The target is PhnA, a protein of the alkylphosphonate utilization operon. Its binding site combines a pair of strands with neighboring loops, and the binder is an antibody Fv.

Target sequence: MWSGDDAVQVVVYRLLSKLAMQDQLDMMYLEEETREWAEAGLVLVEIVRDSNGNILEEGDAVSIIKDLPVKGAGFTAKQGTTVKNIRMVLDDATHIQGRVNGTMIFLKTDFLKKL

Starting design: VH: QVQLVQSGAEVKKPGSSVKVSCKASGGSISNYTISWVRQAPGQGLEWMGWILLLLGITNYAQKFQGRVIITADESSNTAYMELNSLKSEDTAVYYCAKDWIEIERGDDFSGPTAFDIWGQGTMVTVSS VL: DIVLTQTPLSLPVSLGDQASISCRSSQSFEEDDDGDVLHWYLQKPGQSPKLLIYKVSNRASGVPDRFSGSGSGTDFTLKISRVEAEDLGVYFCSQIDLDMSITFGAGTKLELK

Backbone model:
């Protein structure tokens, strides 16, 4: 039952979902098992957006748009700081994970701008 | 200042589950990242996952995803690690460890850095 | 995923010797705006690990000044200027990855020859 065509369909389905291309997604035909497989991946990957609504992805670079006191770390992440190679937080689309001053921190996406 | 005291040694059969507790004193467990690290006999340290209870955040090592559940209870000041579907390879000493940074609720906050306080370890033996 | 490679895996010494332990990371944390972060733990026989050095070169509370850490990029070193009996045990390096997962090196056993 499983084939390389099924895996390609899953990848395409997930990509169209990530890009919010509903018209193309609605035209796509998947068998129930393949659809369940594709949708299981969507539960694990939420769409994360910066302060302007731009989509954020693993590995993106962002800029901090205002001074951010970092709770527990004893420093403030300054406006204009670039945070490279960001990582998503499982089940929390309001934050990303980034490294600032050598410390891994959780940054609220409302205060970030995609570079 | 903070101390971590773990539950006692356990002997388990393959296919069963184990739940190890880690009780804190001298500080609130909810304000620290608590990691679980295991060490098989004669082997190195293997990180399993961590929890930050204050914010409801967990992170699991990919090797243990789907088998490990890390929880914590503020009222008892205790963290727990449950490992399911035990195999003989899971025989190890299981440690809990506290990150040194105290976390407060806010918009932006620190993740784990370094573990300054470790529990005494809990030996879990899996044999038929 | 980060792989931390420690060398040597076993380091036999006499008391009073200088000892040097290496940790090499498979992933660079050398980024223009960030510093490198690596930690060292000591596990003495029959004990839990204890934090020894944090953020490459900072000694944890109560750690004697005969311990020093250094390095950058992918290469880090722990040195003990004069080994004492209380220093025997297994030394682990550790890093945190960008997804906040944690990796340990395999350990270096410092032991009497």
């Amino acid at each position: 039952m499983w084939s390389g065509d099924d895996a390609v369909q899953v990848v395409v389905y997930r990509l169209l979902s990530k890009l919010a291309m509903q018209d193309q997604l609605d035209m796509m035909y998947l068998e129930e098992e393949t659809r369940e497989w594709a949708e299981a991946g969507l539960v694990l990957v939420e769409i994360v957006r910066d302060s302007n609504g731009n989509i954020l992805e693993e590995g993106d670079a962002v800029s901090i748009i205002k001074d951010l006191p970092v709770k527990g770390a004893g420093f403030t992440a300054k406006q204009g700081t670039t945070v490279k190679n960001i990582r998503m937080v499982l089940d929390d689309a309001t934050h990303i994970q980034g490294r600032v001053n050598g410390t891994m921190i959780f940054l609220k996406t409302d205060f970030l701008k995609k570079l | 200042q903070v101390q971590l005291v773990q539950s006692g040694a356990e002997v388990k059969k393959p296919g069963s589950s184990v739940k190890v507790s880690c009780k804190a004193s001298g500080g609130s467990i909810s304000n620290y990242t608590i990691s679980w690290v295991r060490q098989a006999p004669g082997q190195g340290l293997e990180w399993m996952g961590w929890i930050l209870l204050l914010l409801g955040i967990t992170n699991y090592a990919q090797k243990f995803q789907g088998r490990v559940i890390i929880t914590a209870d503020e009222s008892s000041n205790t963290a727990y690690m449950e490992l399911n579907s035990l195999k003989s390879e899971d025989t190890a000493v299981y440690y809990c460890a506290k990150d040194w940074i105290e976390i407060e609720r806010g918009d932006d906050f620190s993740g784990p850095t370094a573990f300054d306080i470790w529990g005494q370890g809990t030996m879990v033996t899996v044999s038929s | 995923d980060i792989v931390l490679t420690q060398t040597p895996l076993s380091l036999p010494v006499s008391l009073g010797d200088q000892a040097s332990i290496s940790c090499r990371s498979s992933q660079s944390f050398e980024e223009d705006d960030d510093g490198d972060v690596l930690h060292w733990y000591l596990q003495k026989p029959g004990q839990s690990p204890k934090l020894l050095i944090y953020k490459v070169s900072n000694r944890a509370s109560g750690v004697p000044d005969r311990f020093s850490g250094s390095g950058s990029g992918t290469d880090f070193t722990l040195k003990i200027s004069r080994v004492e009996a209380e220093d025997l045990g297994v030394y682990f390096c550790s890093q945190i990855d960008l997804d906040m997962s944690i990796t340990f090196g395999a350990g270096t056993k410092l032991e009497l020859k």

Numbering is sequential along each chain and follows no antibody scheme. The site's strands lie between target His95 and Lys108, beside a loop running from Leu68 to Thr76. All structures and outcomes here are computed, and none has been checked by experiment.

## Heavy-chain E104L/F109G

Does heavy-chain E104L/F109G weaken the interaction? Yes, it is predicted to bind less well than the starting design, our reference until a variant improves on it.

In CDR-H3, heavy-chain Phe109 rests against target His95 and Phe106 and forms a backbone hydrogen bond with the latter, while heavy-chain Glu104 only grazes target Lys71. The variant cannot be placed reliably on the target. Glycine removes the ring and loosens the backbone, making F109G the likelier cause.

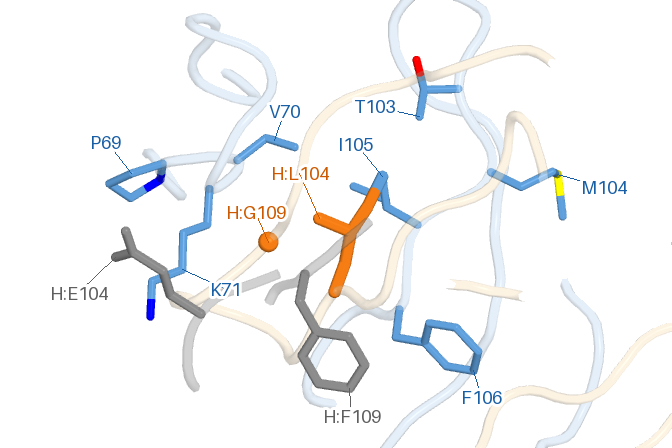
Heavy-chain E104L/F109G near target Lys71 and Phe106, with old side chains gray, new ones orange and target residues blue. Here and below, any dashes link polar atoms that lie close in one sampled model; the description keeps to bonds found in a majority of the models.

## Heavy-chain F109N/S110L

What does heavy-chain F109N/S110L do to affinity? It lowers the predicted affinity.

In the reference, heavy-chain Ser110 pairs its backbone with that of target Lys71. Leucine may crowd this close approach, and polar asparagine offers little to replace the neighboring ring. With no dependable model of the complex, these remain inferences.

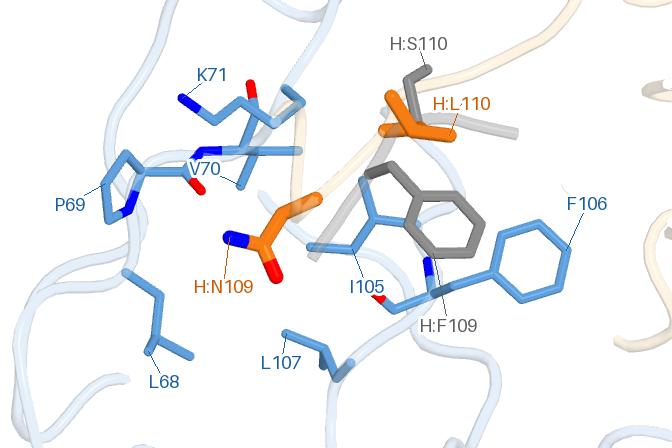
Heavy-chain F109N/S110L, overlaid on the reference pose, near target Val70, Lys71 and Phe106.

## Heavy-chain D108P, light-chain L98I

If we introduce heavy-chain D108P and light-chain L98I, should the binder improve? No, expect a decline.

Heavy-chain Asp108 lies against target Leu68 and Leu107 and hydrogen-bonds to the backbones of target Lys71 and Lys108. Light-chain Leu98 contacts target Asn85, Arg87 and Met104. The variant's placement is uncertain, but proline, rigid and lacking an amide hydrogen, plausibly disrupts the backbone pairing.

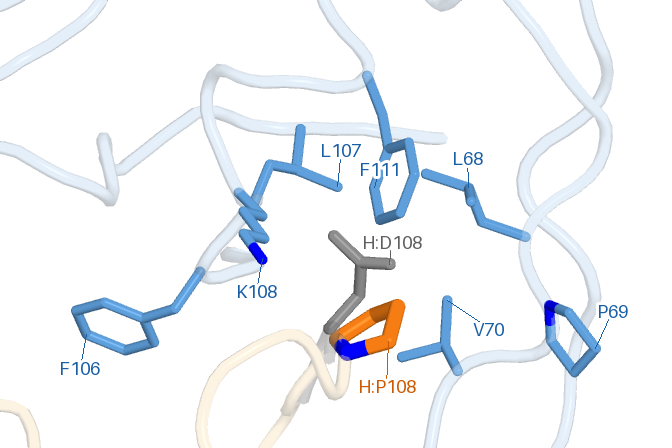
Heavy-chain D108P near target Leu68, Leu107 and Lys108.

## Heavy-chain D107I, light-chain D97H

Would heavy-chain D107I with light-chain D97H outcompete the reference? No, it is predicted to lose.

Heavy-chain Asp107 forms a salt bridge with target Lys108, touches Phe111 and bonds through its own backbone to His95. Light-chain Asp97 only brushes target Met104. No convincing complex emerges, perhaps because isoleucine has no charge to offer a lysine.

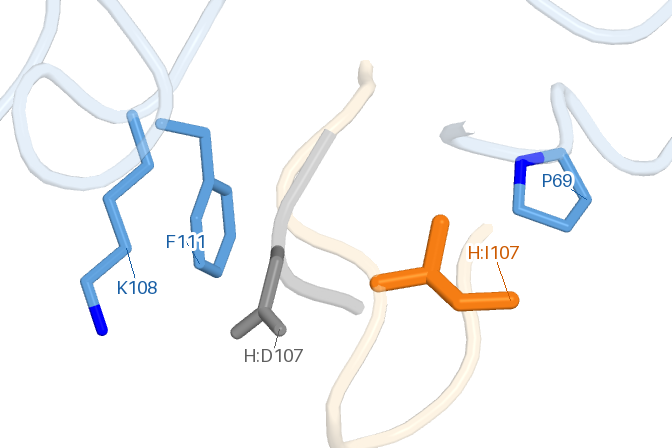
Heavy-chain D107I near target Pro69, Lys108 and Phe111.

## Light-chain D34S/G35P

Suppose we introduce light-chain D34S/G35P: what happens to binding? It is predicted to improve, and this variant becomes the reference.

Both original CDR-L1 residues contact target Arg99. Light-chain Ser34 stays against it and adds a hydrogen bond to the backbone of target Gly102. Light-chain Pro35 trades glycine's backbone bond to the arginine for packing against target Asn101 and Gly102, while light-chain Asp33 gains a salt bridge with target Lys84. Together, the substitutions may shape the loop to fit this turn.

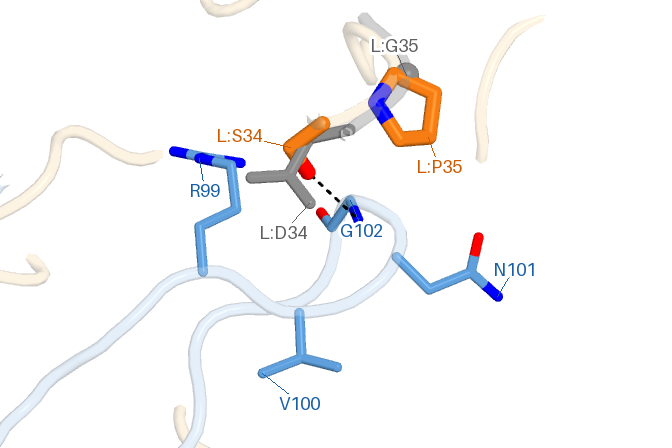
Light-chain D34S/G35P near target Arg99, Asn101 and Gly102.

## Heavy-chain E102K/S110A

Does heavy-chain E102K/S110A weaken the interaction? No, the modelled interaction tightens, and both substitutions carry forward.

Heavy-chain Glu102 hardly reaches target Gly72, whereas the lysine bonds through its backbone to target Lys71. Heavy-chain Ser110 has only glancing contacts in this reference; alanine restores the backbone pairing with target Lys71 and nestles against Ala73. A small nonpolar side chain seems to suit this space, though either substitution could supply the gain.

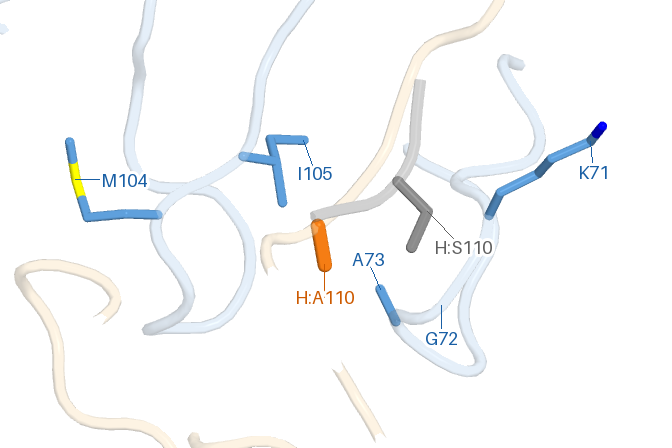
Heavy-chain S110A near target Lys71 and Ala73, with the old binder overlaid on the new pose.

## Heavy-chain G106S, light-chain S34L

What do heavy-chain G106S and light-chain S34L do to affinity? They lower it sharply in the prediction.

Heavy-chain Gly106 skims target Lys108, and light-chain Ser34 now only grazes target Asn101. Such faint contacts do not explain the loss, and the variant has no reliable placement. Loop shape may depend on a small residue at either position.

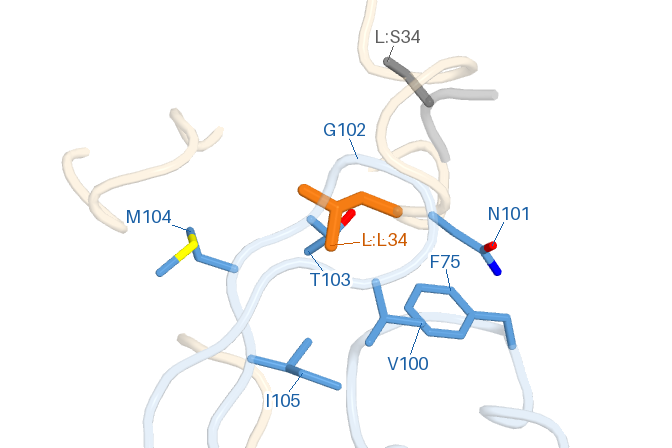
Light-chain S34L, overlaid on the reference pose, near target Asn101, Gly102 and Thr103.

## Heavy-chain D107A/A110W

Should we expect heavy-chain D107A/A110W to improve the binder? No, expect a steep decline.

The salt bridge of heavy-chain Asp107 now runs to target Lys71, and alanine cannot maintain it. Tryptophan must meanwhile fit where heavy-chain Ala110 tucks against target Ala73. The complex cannot be modelled with confidence; lost charge and crowding are both plausible causes.

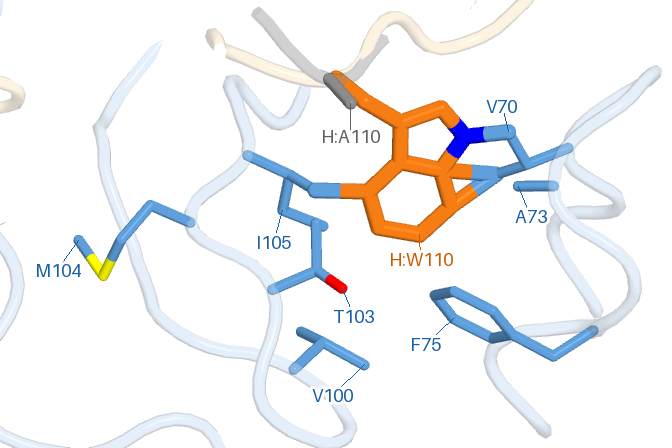
Heavy-chain A110W near target Val70, Ala73, Phe75 and Ile105.

## Heavy-chain F109L, light-chain M100V

Would heavy-chain F109L with light-chain M100V outcompete the reference? No, it is predicted to lose by a wide margin.

Heavy-chain Phe109 and light-chain Met100 both press against target Phe106, and the methionine also covers target Met104 and Ile105. The replacements remain hydrophobic, yet no clear binding arrangement emerges. This suggests that shape matters: leucine lacks a flat ring, and valine lacks methionine's reach.

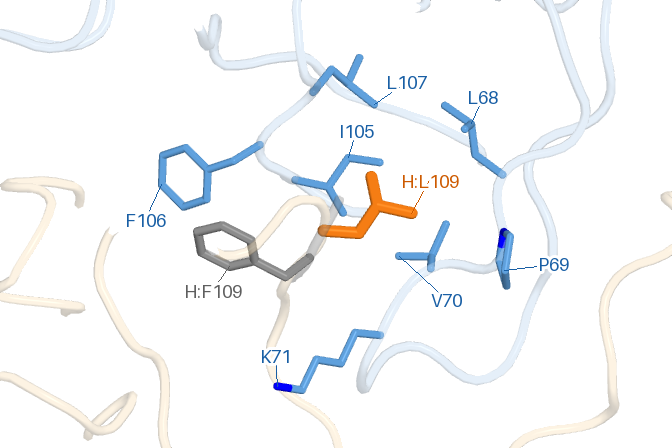
Heavy-chain F109L near target Lys71, Ile105 and Phe106.

## Heavy-chain D108N, light-chain D32Y

Suppose we make heavy-chain D108N and light-chain D32Y: how does binding respond? It is expected to improve, giving a new reference.

Heavy-chain Asn108 preserves aspartate's hydrogen bonds and its packing against target Leu68 and Leu107, so the negative charge appears dispensable. Light-chain Asp32 has no lasting target contact, whereas tyrosine reaches target Gly102. Glycine leaves the backbone exposed for a ring to lie against, which may contribute to the gain.

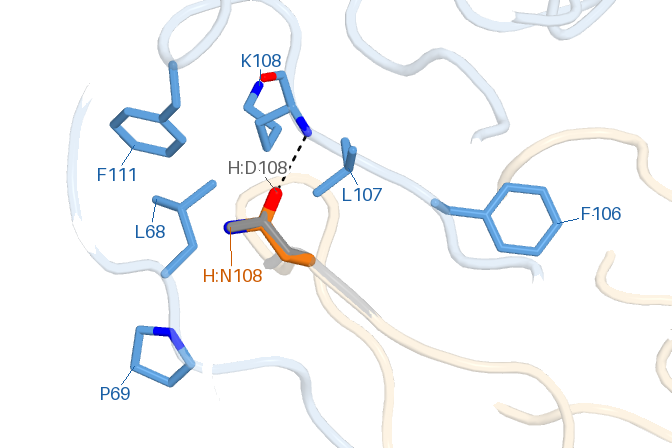
Heavy-chain D108N near target Leu68, Leu107 and Lys108.

## Heavy-chain F109W/A110D

Does heavy-chain F109W/A110D weaken the interaction? Yes, the predicted interaction is far weaker.

Heavy-chain Trp109 retains contact with target Lys71 and Phe106 but loses His95. Heavy-chain Asp110 keeps the backbone pairing, bonds to the backbone of target Ala73 and meets Val70, Gly72, Phe75 and Ile105. Added contacts need not help: burying a charge among these largely nonpolar residues may cost more than the hydrogen bond returns.

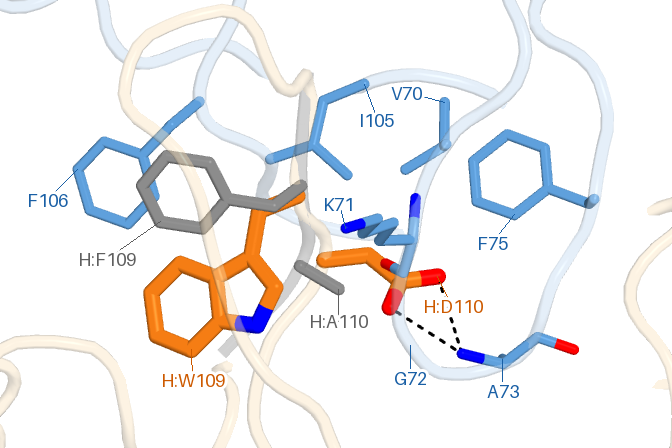
Heavy-chain F109W/A110D near target Val70, Phe75, Ile105 and Phe106.

## Heavy-chain D107I/F109T

What does heavy-chain D107I/F109T do to affinity? It greatly lowers the computed affinity.

Heavy-chain Ile107 lies against target Lys108 and Phe111, giving up aspartate's links to Lys71 and His95. Heavy-chain Thr109 holds only target Phe106. The binder shifts, and although heavy-chain Leu52 and Leu55 reach that same ring, heavy-chain Lys102, Asn108 and Ala110 lose their backbone bonds to target Lys71. The original pair may keep CDR-H3 aligned with the target loop.

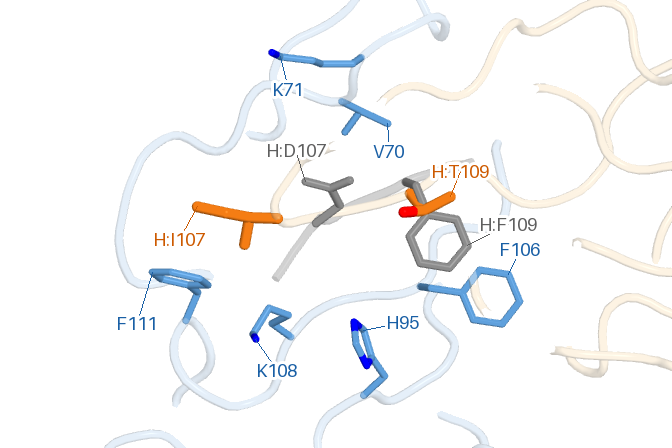
Heavy-chain D107I/F109T near target Lys71, His95, Phe106 and Lys108.

## Heavy-chain I57V, light-chain I96D

If we introduce heavy-chain I57V and light-chain I96D, should the binder improve? Yes, improvement is expected, and the variant becomes the reference.

In CDR-H2, the shorter heavy-chain Val57 keeps target Phe106 but releases Val89. Light-chain Ile96 has no stable contact, and aspartate merely brushes target Gly72, so the benefit may be indirect. Light-chain Leu98 gains packing against target Thr103 and backbone pairing with Met104, and light-chain Asp99 gains a salt bridge with target Arg99. Light-chain Tyr32 leaves target Gly102.

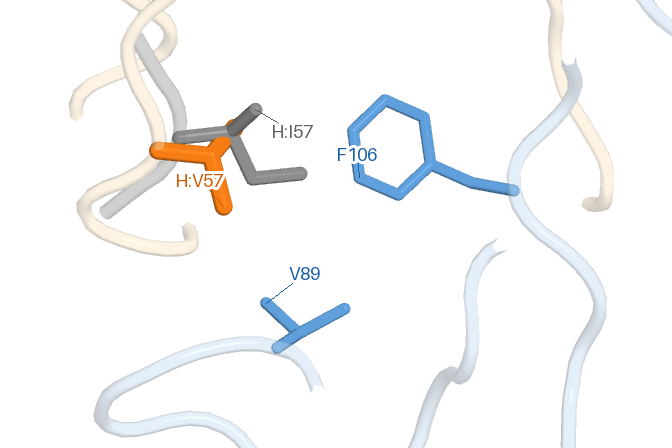
Heavy-chain I57V near target Val89 and Phe106, with the old binder overlaid on the new pose.

## Heavy-chain F109E, light-chain L98F

Would heavy-chain F109E with light-chain L98F outcompete the reference? No, it is predicted to fall far behind.

Heavy-chain Glu109 keeps the backbone bond to target Phe106 but none of the ring's packing. Light-chain Phe98 meets target Asn85 and Arg87, abandoning leucine's contacts along Gly102 to Met104. The binder shifts, and heavy-chain Leu55 moves from target Asp92 and His95 to Phe106. A charged side chain probably suits the aromatic patch poorly, though the added bulk in CDR-L3 may also hurt.

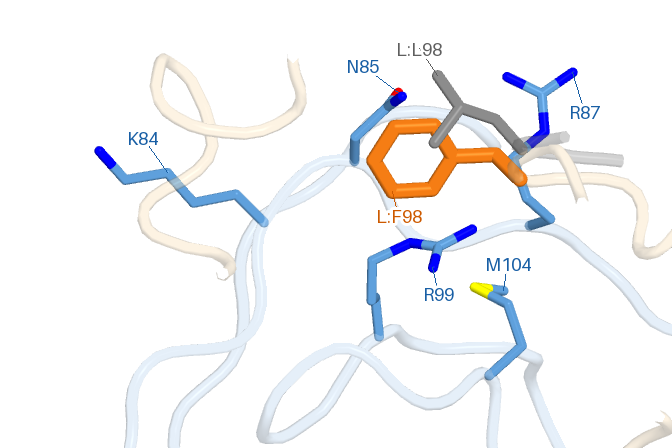
Light-chain L98F near target Asn85, Arg87 and Met104, with the old binder overlaid on the new pose.

## What the predictions favor

The best design combines heavy-chain I57V/E102K/D108N/S110A with light-chain D32Y/D34S/G35P/I96D. It is predicted to bind far better than the start, with a confidently modelled interface.

Final design: VH: QVQLVQSGAEVKKPGSSVKVSCKASGGSISNYTISWVRQAPGQGLEWMGWILLLLGVTNYAQKFQGRVIITADESSNTAYMELNSLKSEDTAVYYCAKDWIKIERGDNFAGPTAFDIWGQGTMVTVSS VL: DIVLTQTPLSLPVSLGDQASISCRSSQSFEEYDSPDVLHWYLQKPGQSPKLLIYKVSNRASGVPDRFSGSGSGTDFTLKISRVEAEDLGVYFCSQDDLDMSITFGAGTKLELK

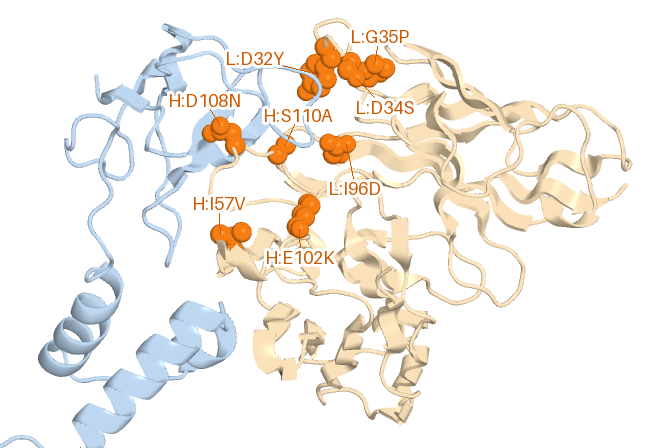
The final complex, with the target pale blue, the binder pale orange and side chains that differ from the start as orange spheres.

Because substitutions come in pairs, preferences at single positions are inferences. The predictions favor a CDR-H3 whose backbone pairs with target Lys71 and Phe106. On the heavy chain, that means an acidic Asp107 beside target Lys71, a compact hydrogen-bonding Asn108, the ring of Phe109 against target His95 and Phe106, and a small Ala110 beside target Ala73.

Around this core, they favor hydrophobic cover for target Phe106 from heavy-chain Trp50 and Val57 and light-chain Met100. Light-chain Leu98 follows the strand at target Met104, and light-chain Asp99 complements target Arg99. Light-chain Tyr32 ends up against target Gly74 and Phe75, hydrogen-bonded to Thr103, while light-chain Asp33 and Ser34 pair with the backbone of target Gly74.

The predictions argue against replacing heavy-chain Phe109, even with leucine or tryptophan. On that chain they also discourage a nonpolar residue at 107, proline at 108, and bulk or charge at 110. Enlarging heavy-chain Gly106 or light-chain Ser34 or Leu98, or shortening light-chain Met100, deserves similar caution.